Designing a Minibinder for a Putative Bacterial Nucleotidyltransferase

A tyrosine, offering both an aromatic face and a hydroxyl group, sat among the helical residues of our site on a putative bacterial nucleotidyltransferase. The starting design was a helical minibinder of 85 residues. Every structure and outcome here came from a prediction model, and real binding may differ.

Target: MKYQEVITILKDHQSELNNKGVLHAGVFGSVARGEANVHSDIDLLIDLDENKIPDLFAYANLLSYIQDLFANSQVDIANRATLKPHVRPSTEKDYLNAF

Starting binder: MTEEEKEERKERYFQNLELLKKSASRKVEKAIDLMEEILKSDDPEERKEKFNETIKLLKEASETSSFNFKYYIEFLYEVEELLNQ

Here is the predicted structure of the unmutated complex.
């Protein structure tokens, strides 16, 4: 899947993603670099409004919603607030913002 | 809380863990399986052992993954509270 397609899908669903607690979302990794193949995961980086996500099950519902947006690809969802220091520079270098 | 209410909450927690397992990283799948086993166990010593193992797995996964560790830990303590009332 091309990064433009990923960004378009995220933008098209921004209102529901905001409603479920996503403040910002974008793509990084091989899709963002234009190096993805048919087996590549879609790497998403999100910022969360934790006031809208009170427990694990609200979080699970959000993850399920996002995965269903990209039904033919596996989605790997990273939370910007919990990115590990050793992966943060490359993740942010690749990052392409949708909203 | 009544025993009926406790059993209904256990079942709701189990169903929600099954939903989470479909979308969660493979790195936490075993931790989710252990939480399901805790919910089904009638043995307090078995639950304690699995609780400790679950914490260990979640800490290990947090070293190599950007998953939201907070929500998993908070839920694990909710399960402990429910079952050890």
């Amino acid at each position: 899947m091309k990064y433009q397609e990923v960004i378009t899908i995220l933008k098209d669903h921004q209102s529901e993603l905001n409603n479920k607690g996503v403040l910002h979302a974008g793509v990084f990794g091989s899709v963002a670099r234009g190096e993805a193949n048919v087996h590549s995961d879609i790497d998403l980086l999100i910022d969360l409004d934790e006031n809208k996500i009170p427990d694990l099950f609200a979080y699970a519902n959000l993850l399920s919603y996002i995965q269903d947006l990209f039904a033919n690809s596996q989605v790997d969802i990273a939370n910007r607030a919990t990115l590990k220091p050793h992966v943060r520079p490359s993740t942010e270098k690749d990052y392409l913002n949708a909203f | 809380m009544t025993e009926e209410e406790k059993e209904e909450r256990k079942e709701r927690y189990f169903q929600n863990l099954e939903l989470l397992k479909k979308s969660a990283s493979r790195k936490v799948e075993k931790a989710i399986d252990l939480m399901e086993e805790i919910l089904k166990s009638d043995d307090p010593e078995e639950r304690k052992e699995k609780f400790n193992e679950t914490i260990k797995l979640l800490k290990e996964a947090s070293e190599t993954s950007s998953f939201n560790f907070k929500y998993y830990i908070e839920f694990l303590y909710e399960v402990e509270e429910l079952l050890n009332q």

Each variant was made from the best design so far, the parent sequence, and compared with it. All substitutions were in the binder.

1. For phenylalanine 14 to leucine, asparagine 16 to valine and serine 23 to phenylalanine, predicted binding improved. All three sat in the first helix. Position 14 had no steady target contact either way, and Val16 lay against the target's Phe57 as asparagine had. Phe23 kept serine's contact with the target's Leu63 and also reached Gln67. The ring plausibly covered more surface, though no substitution was tested alone. This became the parent sequence.

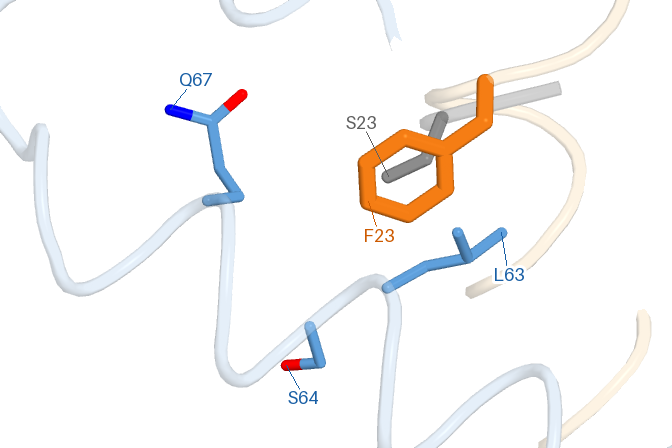
Serine 23 to phenylalanine near the target's Leu63, Ser64 and Gln67, with the old binder overlaid on the new pose, the old side chain gray, the new one orange and target residues blue. Throughout, dashed lines are the polar contacts of just the one model drawn; the text counts only contacts that most of the models share.

2. In the fourth helix, changing lysine 70 to leucine decreased predicted affinity. Lysine had formed a salt bridge with the target's Glu50, whereas uncharged leucine found no lasting partner. Losing that charge pair was the likely cost, and lysine stayed.

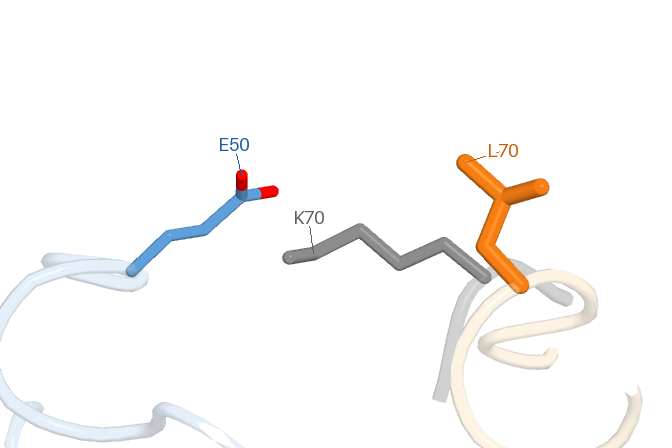
Lysine 70 to leucine, beside the target's Glu50.

3. With glutamate 63 to asparagine, computed affinity stayed about where it was. Both residues, in the third helix, only grazed the target's Lys84, so the negative charge apparently contributed little. The parent sequence was kept.

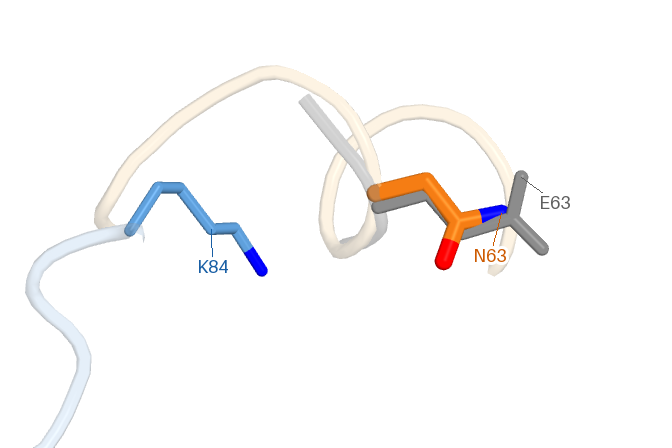
Glutamate 63 to asparagine, beside the target's Lys84.

4. Given phenylalanine 23 to tyrosine, glutamate 63 to tyrosine, tyrosine 72 to histidine and phenylalanine 75 to isoleucine, the binder was expected to bind far less strongly. The model could not place it reliably. In the parent sequence, Tyr72 and Phe75 of the fourth helix had covered the target's Leu56, with Phe75 also meeting Phe57. Smaller side chains may have uncovered that hydrophobic patch, but the other two changes could also have mattered. None was kept.

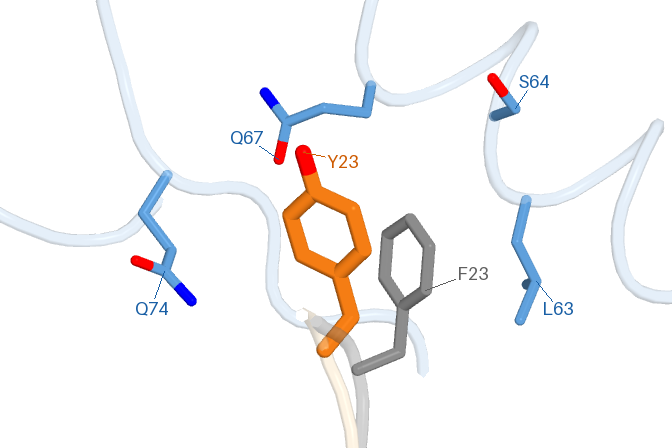
Phenylalanine 23 to tyrosine, overlaid on the earlier pose, with the target's Leu63, Ser64, Gln67 and Gln74.

5. Next to the parent sequence, the asparagine 68 to isoleucine variant was predicted to bind far worse. This loop asparagine had hydrogen-bonded to the target's Tyr59 and Asn79. Isoleucine's branched hydrocarbon side chain could supply neither bond, which probably explained why no dependable pose emerged. Asparagine remained.

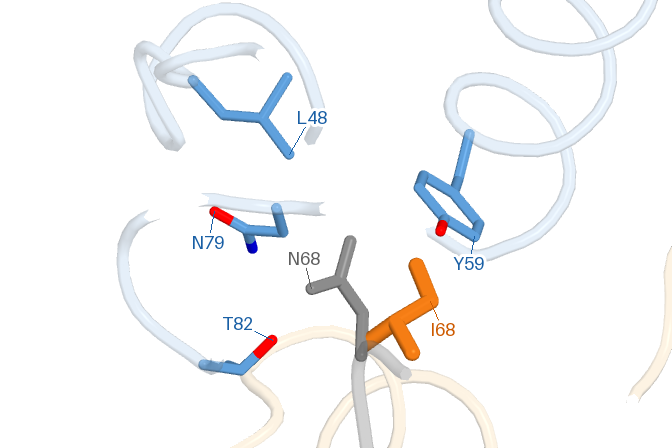
Asparagine 68 to isoleucine, overlaid on the earlier pose, with the target's Leu48, Tyr59, Asn79 and Thr82.

6. For leucine 19 to glutamine, in the first helix, modelled binding improved. Leucine had simply rested against the target's Ala60 and Ser64. Glutamine kept the Ala60 contact while hydrogen-bonding to its backbone and to Ser64. An amide seemed to suit this partly polar spot, and it was carried forward.

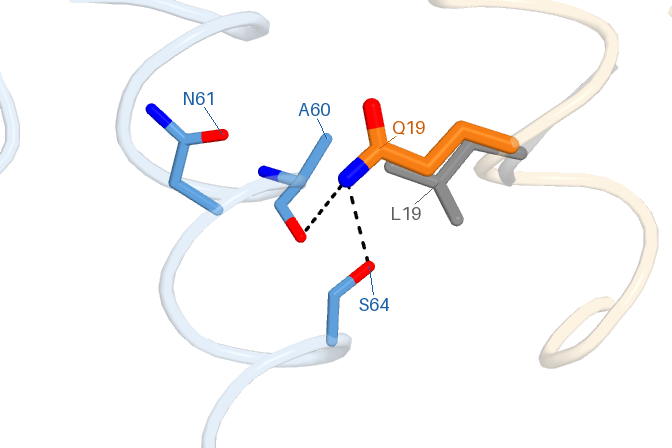
Leucine 19 to glutamine, with the target's Ala60, Asn61 and Ser64.

7. Together, phenylalanine 23 to tyrosine, serine 65 to methionine, asparagine 68 to tryptophan and phenylalanine 75 to tyrosine greatly decreased predicted affinity. The binder's placement became uncertain. Ser65, in the loop, had only brushed the target's Thr82 and Lys84. Tryptophan may have crowded the polar site by the target's Asn79, and both tyrosines added hydroxyls at largely hydrophobic contacts. The causes could not be separated, and all four were dropped.

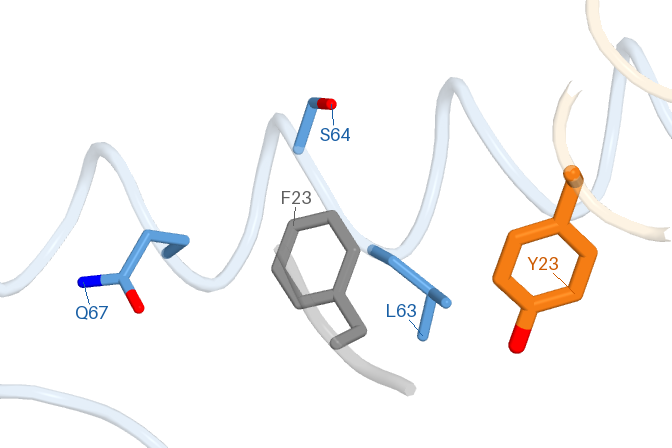
Phenylalanine 23 to tyrosine, overlaid on the earlier pose, with the target's Leu63, Ser64 and Gln67.

8. With lysine 22 to arginine and asparagine 68 to aspartate, computed affinity rose. In the first helix, lysine had scarcely reached the target's Gln74, while arginine lay along its Gln67 and formed a salt bridge with its Asp68. The binder's own new Asp68 accepted hydrogen bonds from the target's Tyr59 and Asn79, and binder Ser66 gained bonds to the backbone of target Thr82 and Lys84. Either substitution could have helped, and both were kept.

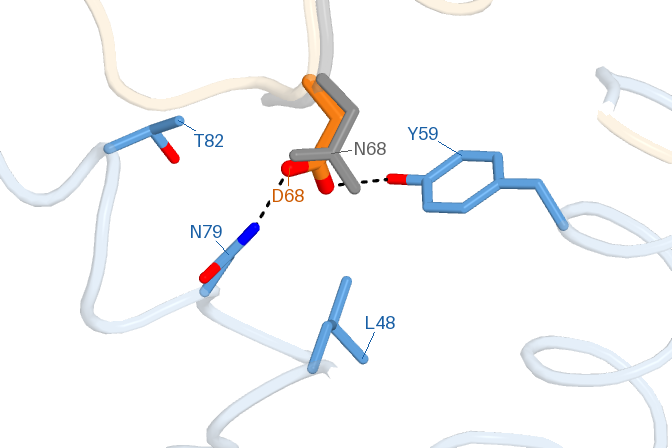
Asparagine 68 to aspartate, with the target's Leu48, Tyr59, Asn79 and Thr82.

9. Edited by leucine 20 to lysine and lysine 70 to proline, the binder was expected to bind much less strongly. No trustworthy complex was obtained. Leu20, in the first helix, had nestled against the target's Leu56, Tyr59 and Ala60, an unlikely home for a charge. Proline removed the salt bridge to the target's Glu50 and may have distorted the fourth helix. Neither was retained.

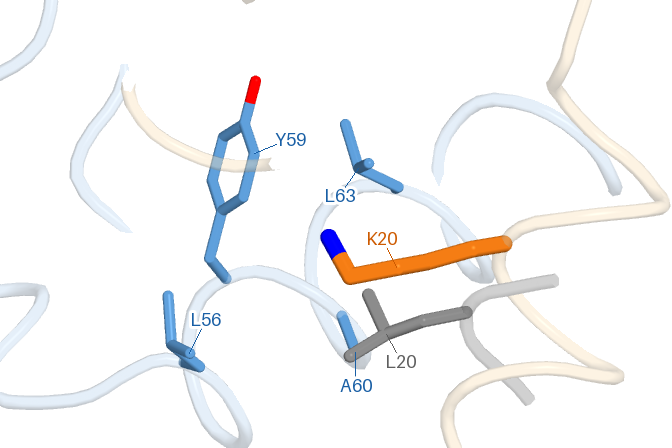
Leucine 20 to lysine, with the target's Leu56, Tyr59, Ala60 and Leu63.

10. Against the parent sequence, the variant with leucine 17 to phenylalanine and tyrosine 72 to histidine was predicted to bind far worse. Its pose was unresolved. Leu17, in the first helix, had only skimmed the target's Leu56, while Tyr72 had leaned on it. Histidine perhaps covered that leucine poorly, as suspected in variant 4, or the new phenylalanine may have disturbed the binder's packing. Both were discarded.

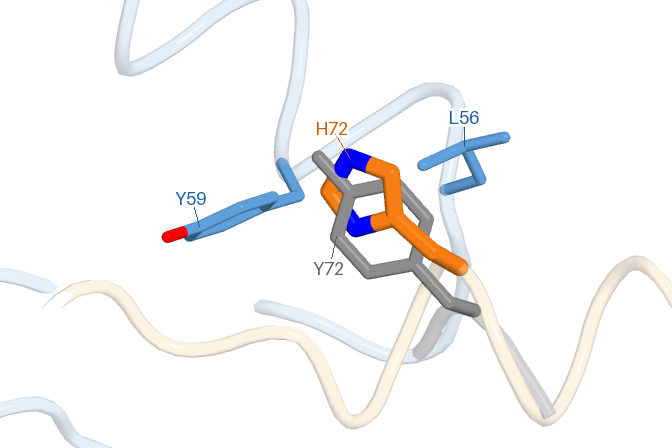
Tyrosine 72 to histidine, with the target's Leu56 and Tyr59.

11. For phenylalanine 23 to arginine and aspartate 68 to lysine, modelled binding deteriorated sharply, leaving no credible pose. Arginine put a charge where the ring had covered the target's Leu63, and lysine could not accept hydrogen bonds from its Tyr59 and Asn79. Either might have sufficed, and the parent sequence stood.

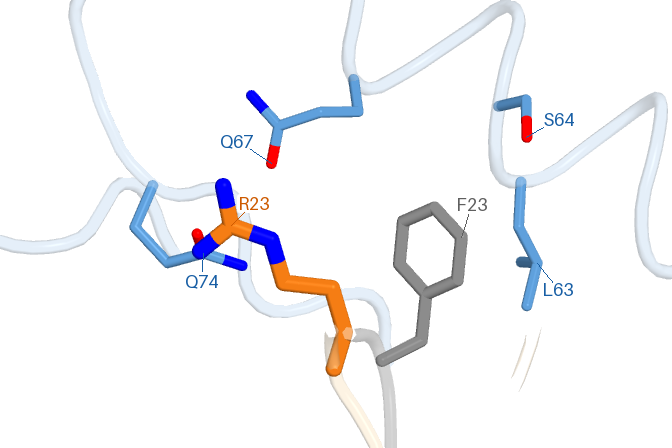
Phenylalanine 23 to arginine, overlaid on the earlier pose, with the target's Leu63, Ser64, Gln67 and Gln74.

12. Combining glutamine 19 to leucine, phenylalanine 23 to aspartate and aspartate 68 to asparagine greatly decreased predicted affinity. Leu19 gave up the hydrogen bonds to the target's Ala60 and Ser64. Asp23 touched the target's Gln67 but no longer Leu63 or Ser64, and Asn68 kept contact with its Tyr59 but lost Asn79. Several modest losses may have added up, and the variant was set aside.

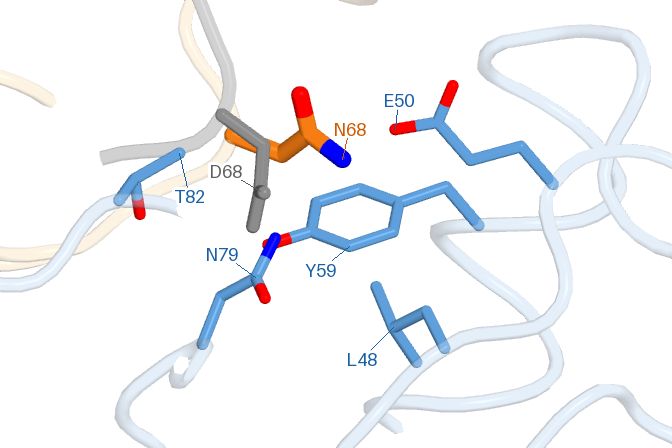
Aspartate 68 to asparagine, with the target's Leu48, Glu50, Tyr59, Asn79 and Thr82.

13. With valine 16 to phenylalanine, phenylalanine 23 to methionine and tyrosine 71 to phenylalanine, computed affinity fell steeply. The binder shifted: Phe16 extended to the target's Ala60, Met23 left its Leu63 and Gln67, and binder Gln19 lost its hydrogen bonds. In the fourth helix, Phe71 kept tyrosine's packing but lacked the hydroxyl that had bonded to the backbone of target Ile53. Bulk at position 16 may have displaced the first helix, though this was not isolated. Nothing was carried forward.

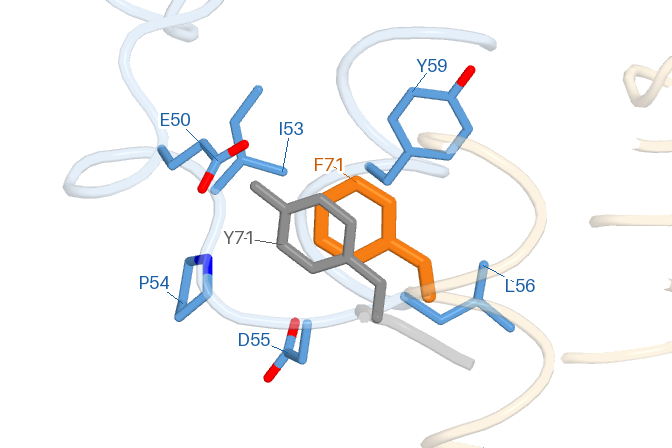
Tyrosine 71 to phenylalanine, with the target's Glu50, Ile53, Pro54, Asp55, Leu56 and Tyr59.

14. Given arginine 22 to histidine, the binder was expected to bind less strongly. Shorter and mostly uncharged, histidine lost both the contact with the target's Gln67 and the salt bridge to its Asp68. This suggested that arginine had contributed in variant 8, and it stayed.

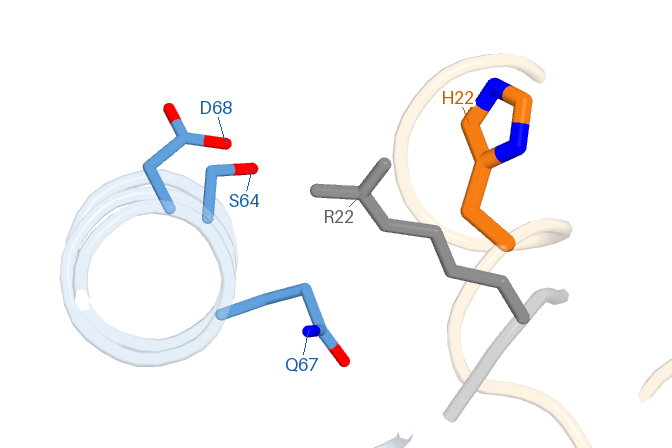
Arginine 22 to histidine, with the target's Ser64, Gln67 and Asp68.

15. Compared with the parent sequence, the tyrosine 71 to asparagine variant was predicted to bind far worse. Tyrosine had spanned the target's Ile53, Asp55, Leu56 and Tyr59, while asparagine reached only Leu56. Hydrogen bonds from binder Gln19, Ser62 and Ser66 were lost too, so the ring probably steadied the wider interface. Tyrosine was retained.

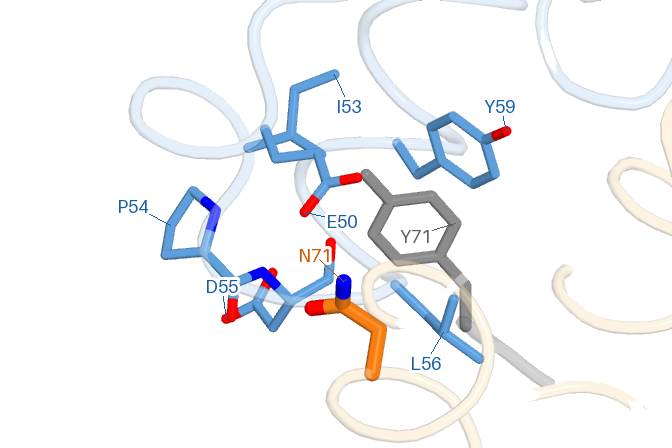
Tyrosine 71 to asparagine, with the target's Glu50, Ile53, Pro54, Asp55, Leu56 and Tyr59.

16. For valine 16 to leucine, serine 62 to alanine, isoleucine 73 to lysine and tyrosine 77 to lysine, modelled binding improved. Leu16 met the target's Leu56 and Phe57 as valine had, and Ala62, in the third helix, kept the backbone hydrogen bond to its Lys84. Positions 73 and 77, in the fourth helix, had no steady target contact before or after. The contacts did not explain the gain, though leucine and alanine generally favor helices. All four were carried forward.

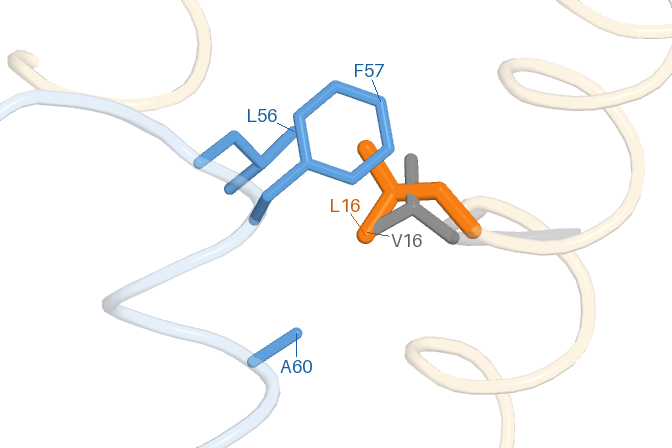
Valine 16 to leucine, with the target's Leu56, Phe57 and Ala60.

17. The combination of leucine 20 to glycine, glutamate 63 to glutamine and glutamate 74 to asparagine greatly decreased predicted affinity. The model found no reliable arrangement. Glu63 had been marginal, and Glu74, in the fourth helix, had made no steady target contact. Suspicion therefore fell on glycine, which removed the side chain covering the target's Leu56 and Ala60 and could loosen the helix, though it was not tested alone. The parent sequence was kept.

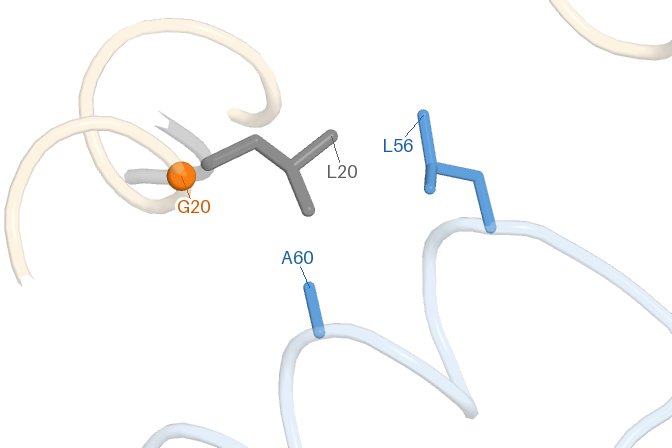
Leucine 20 to glycine, with the target's Leu56 and Ala60.

The best design was variant 16, which accumulated the substitutions of variants 1, 6, 8 and 16. It had a confidently modelled interface and was predicted to bind far better than the start.

Final binder: MTEEEKEERKERYLQLLEQLKRFASRKVEKAIDLMEEILKSDDPEERKEKFNETIKLLKEAAETSSFDFKYYKEFLKEVEELLNQ

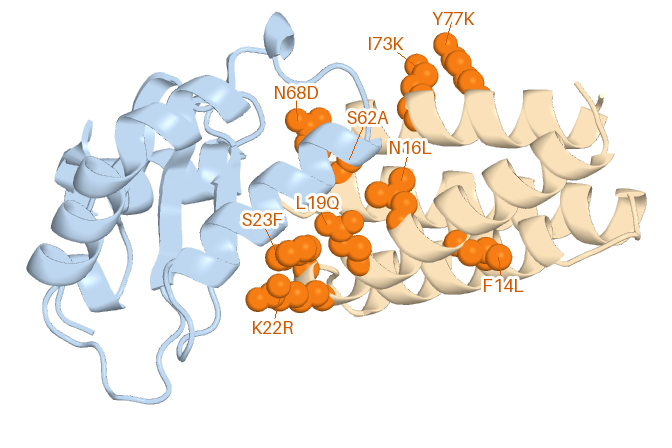
The whole final complex, with the target pale blue, the binder pale orange and side chains that differ from the start as orange spheres.

The predictions favored hydrophobic cover for the target's Leu56, Phe57, Tyr59, Ala60 and Leu63, supplied by binder Leu16, Leu20, Phe23, Tyr71, Tyr72 and Phe75. The clearest case was the large ring at position 71, which remained against the target's Ile53, Leu56 and Tyr59 although its hydrogen bond was absent from the final model.

Around that patch, they favored matched polar partners: glutamine at binder position 19 for the target's Ala60 backbone, Asn61 and Ser64, arginine at 22 for its Asp68, lysine at 70 for its Glu50, and a small hydrogen-bond acceptor at 68 for its Asn79. They disfavored removing either salt bridge, shrinking position 71 or making position 68 hydrophobic. Less certainly, since these changes came in groups, they argued against a charge or glycine at 20, replacing the phenylalanines at 23 and 75, and histidine at 72.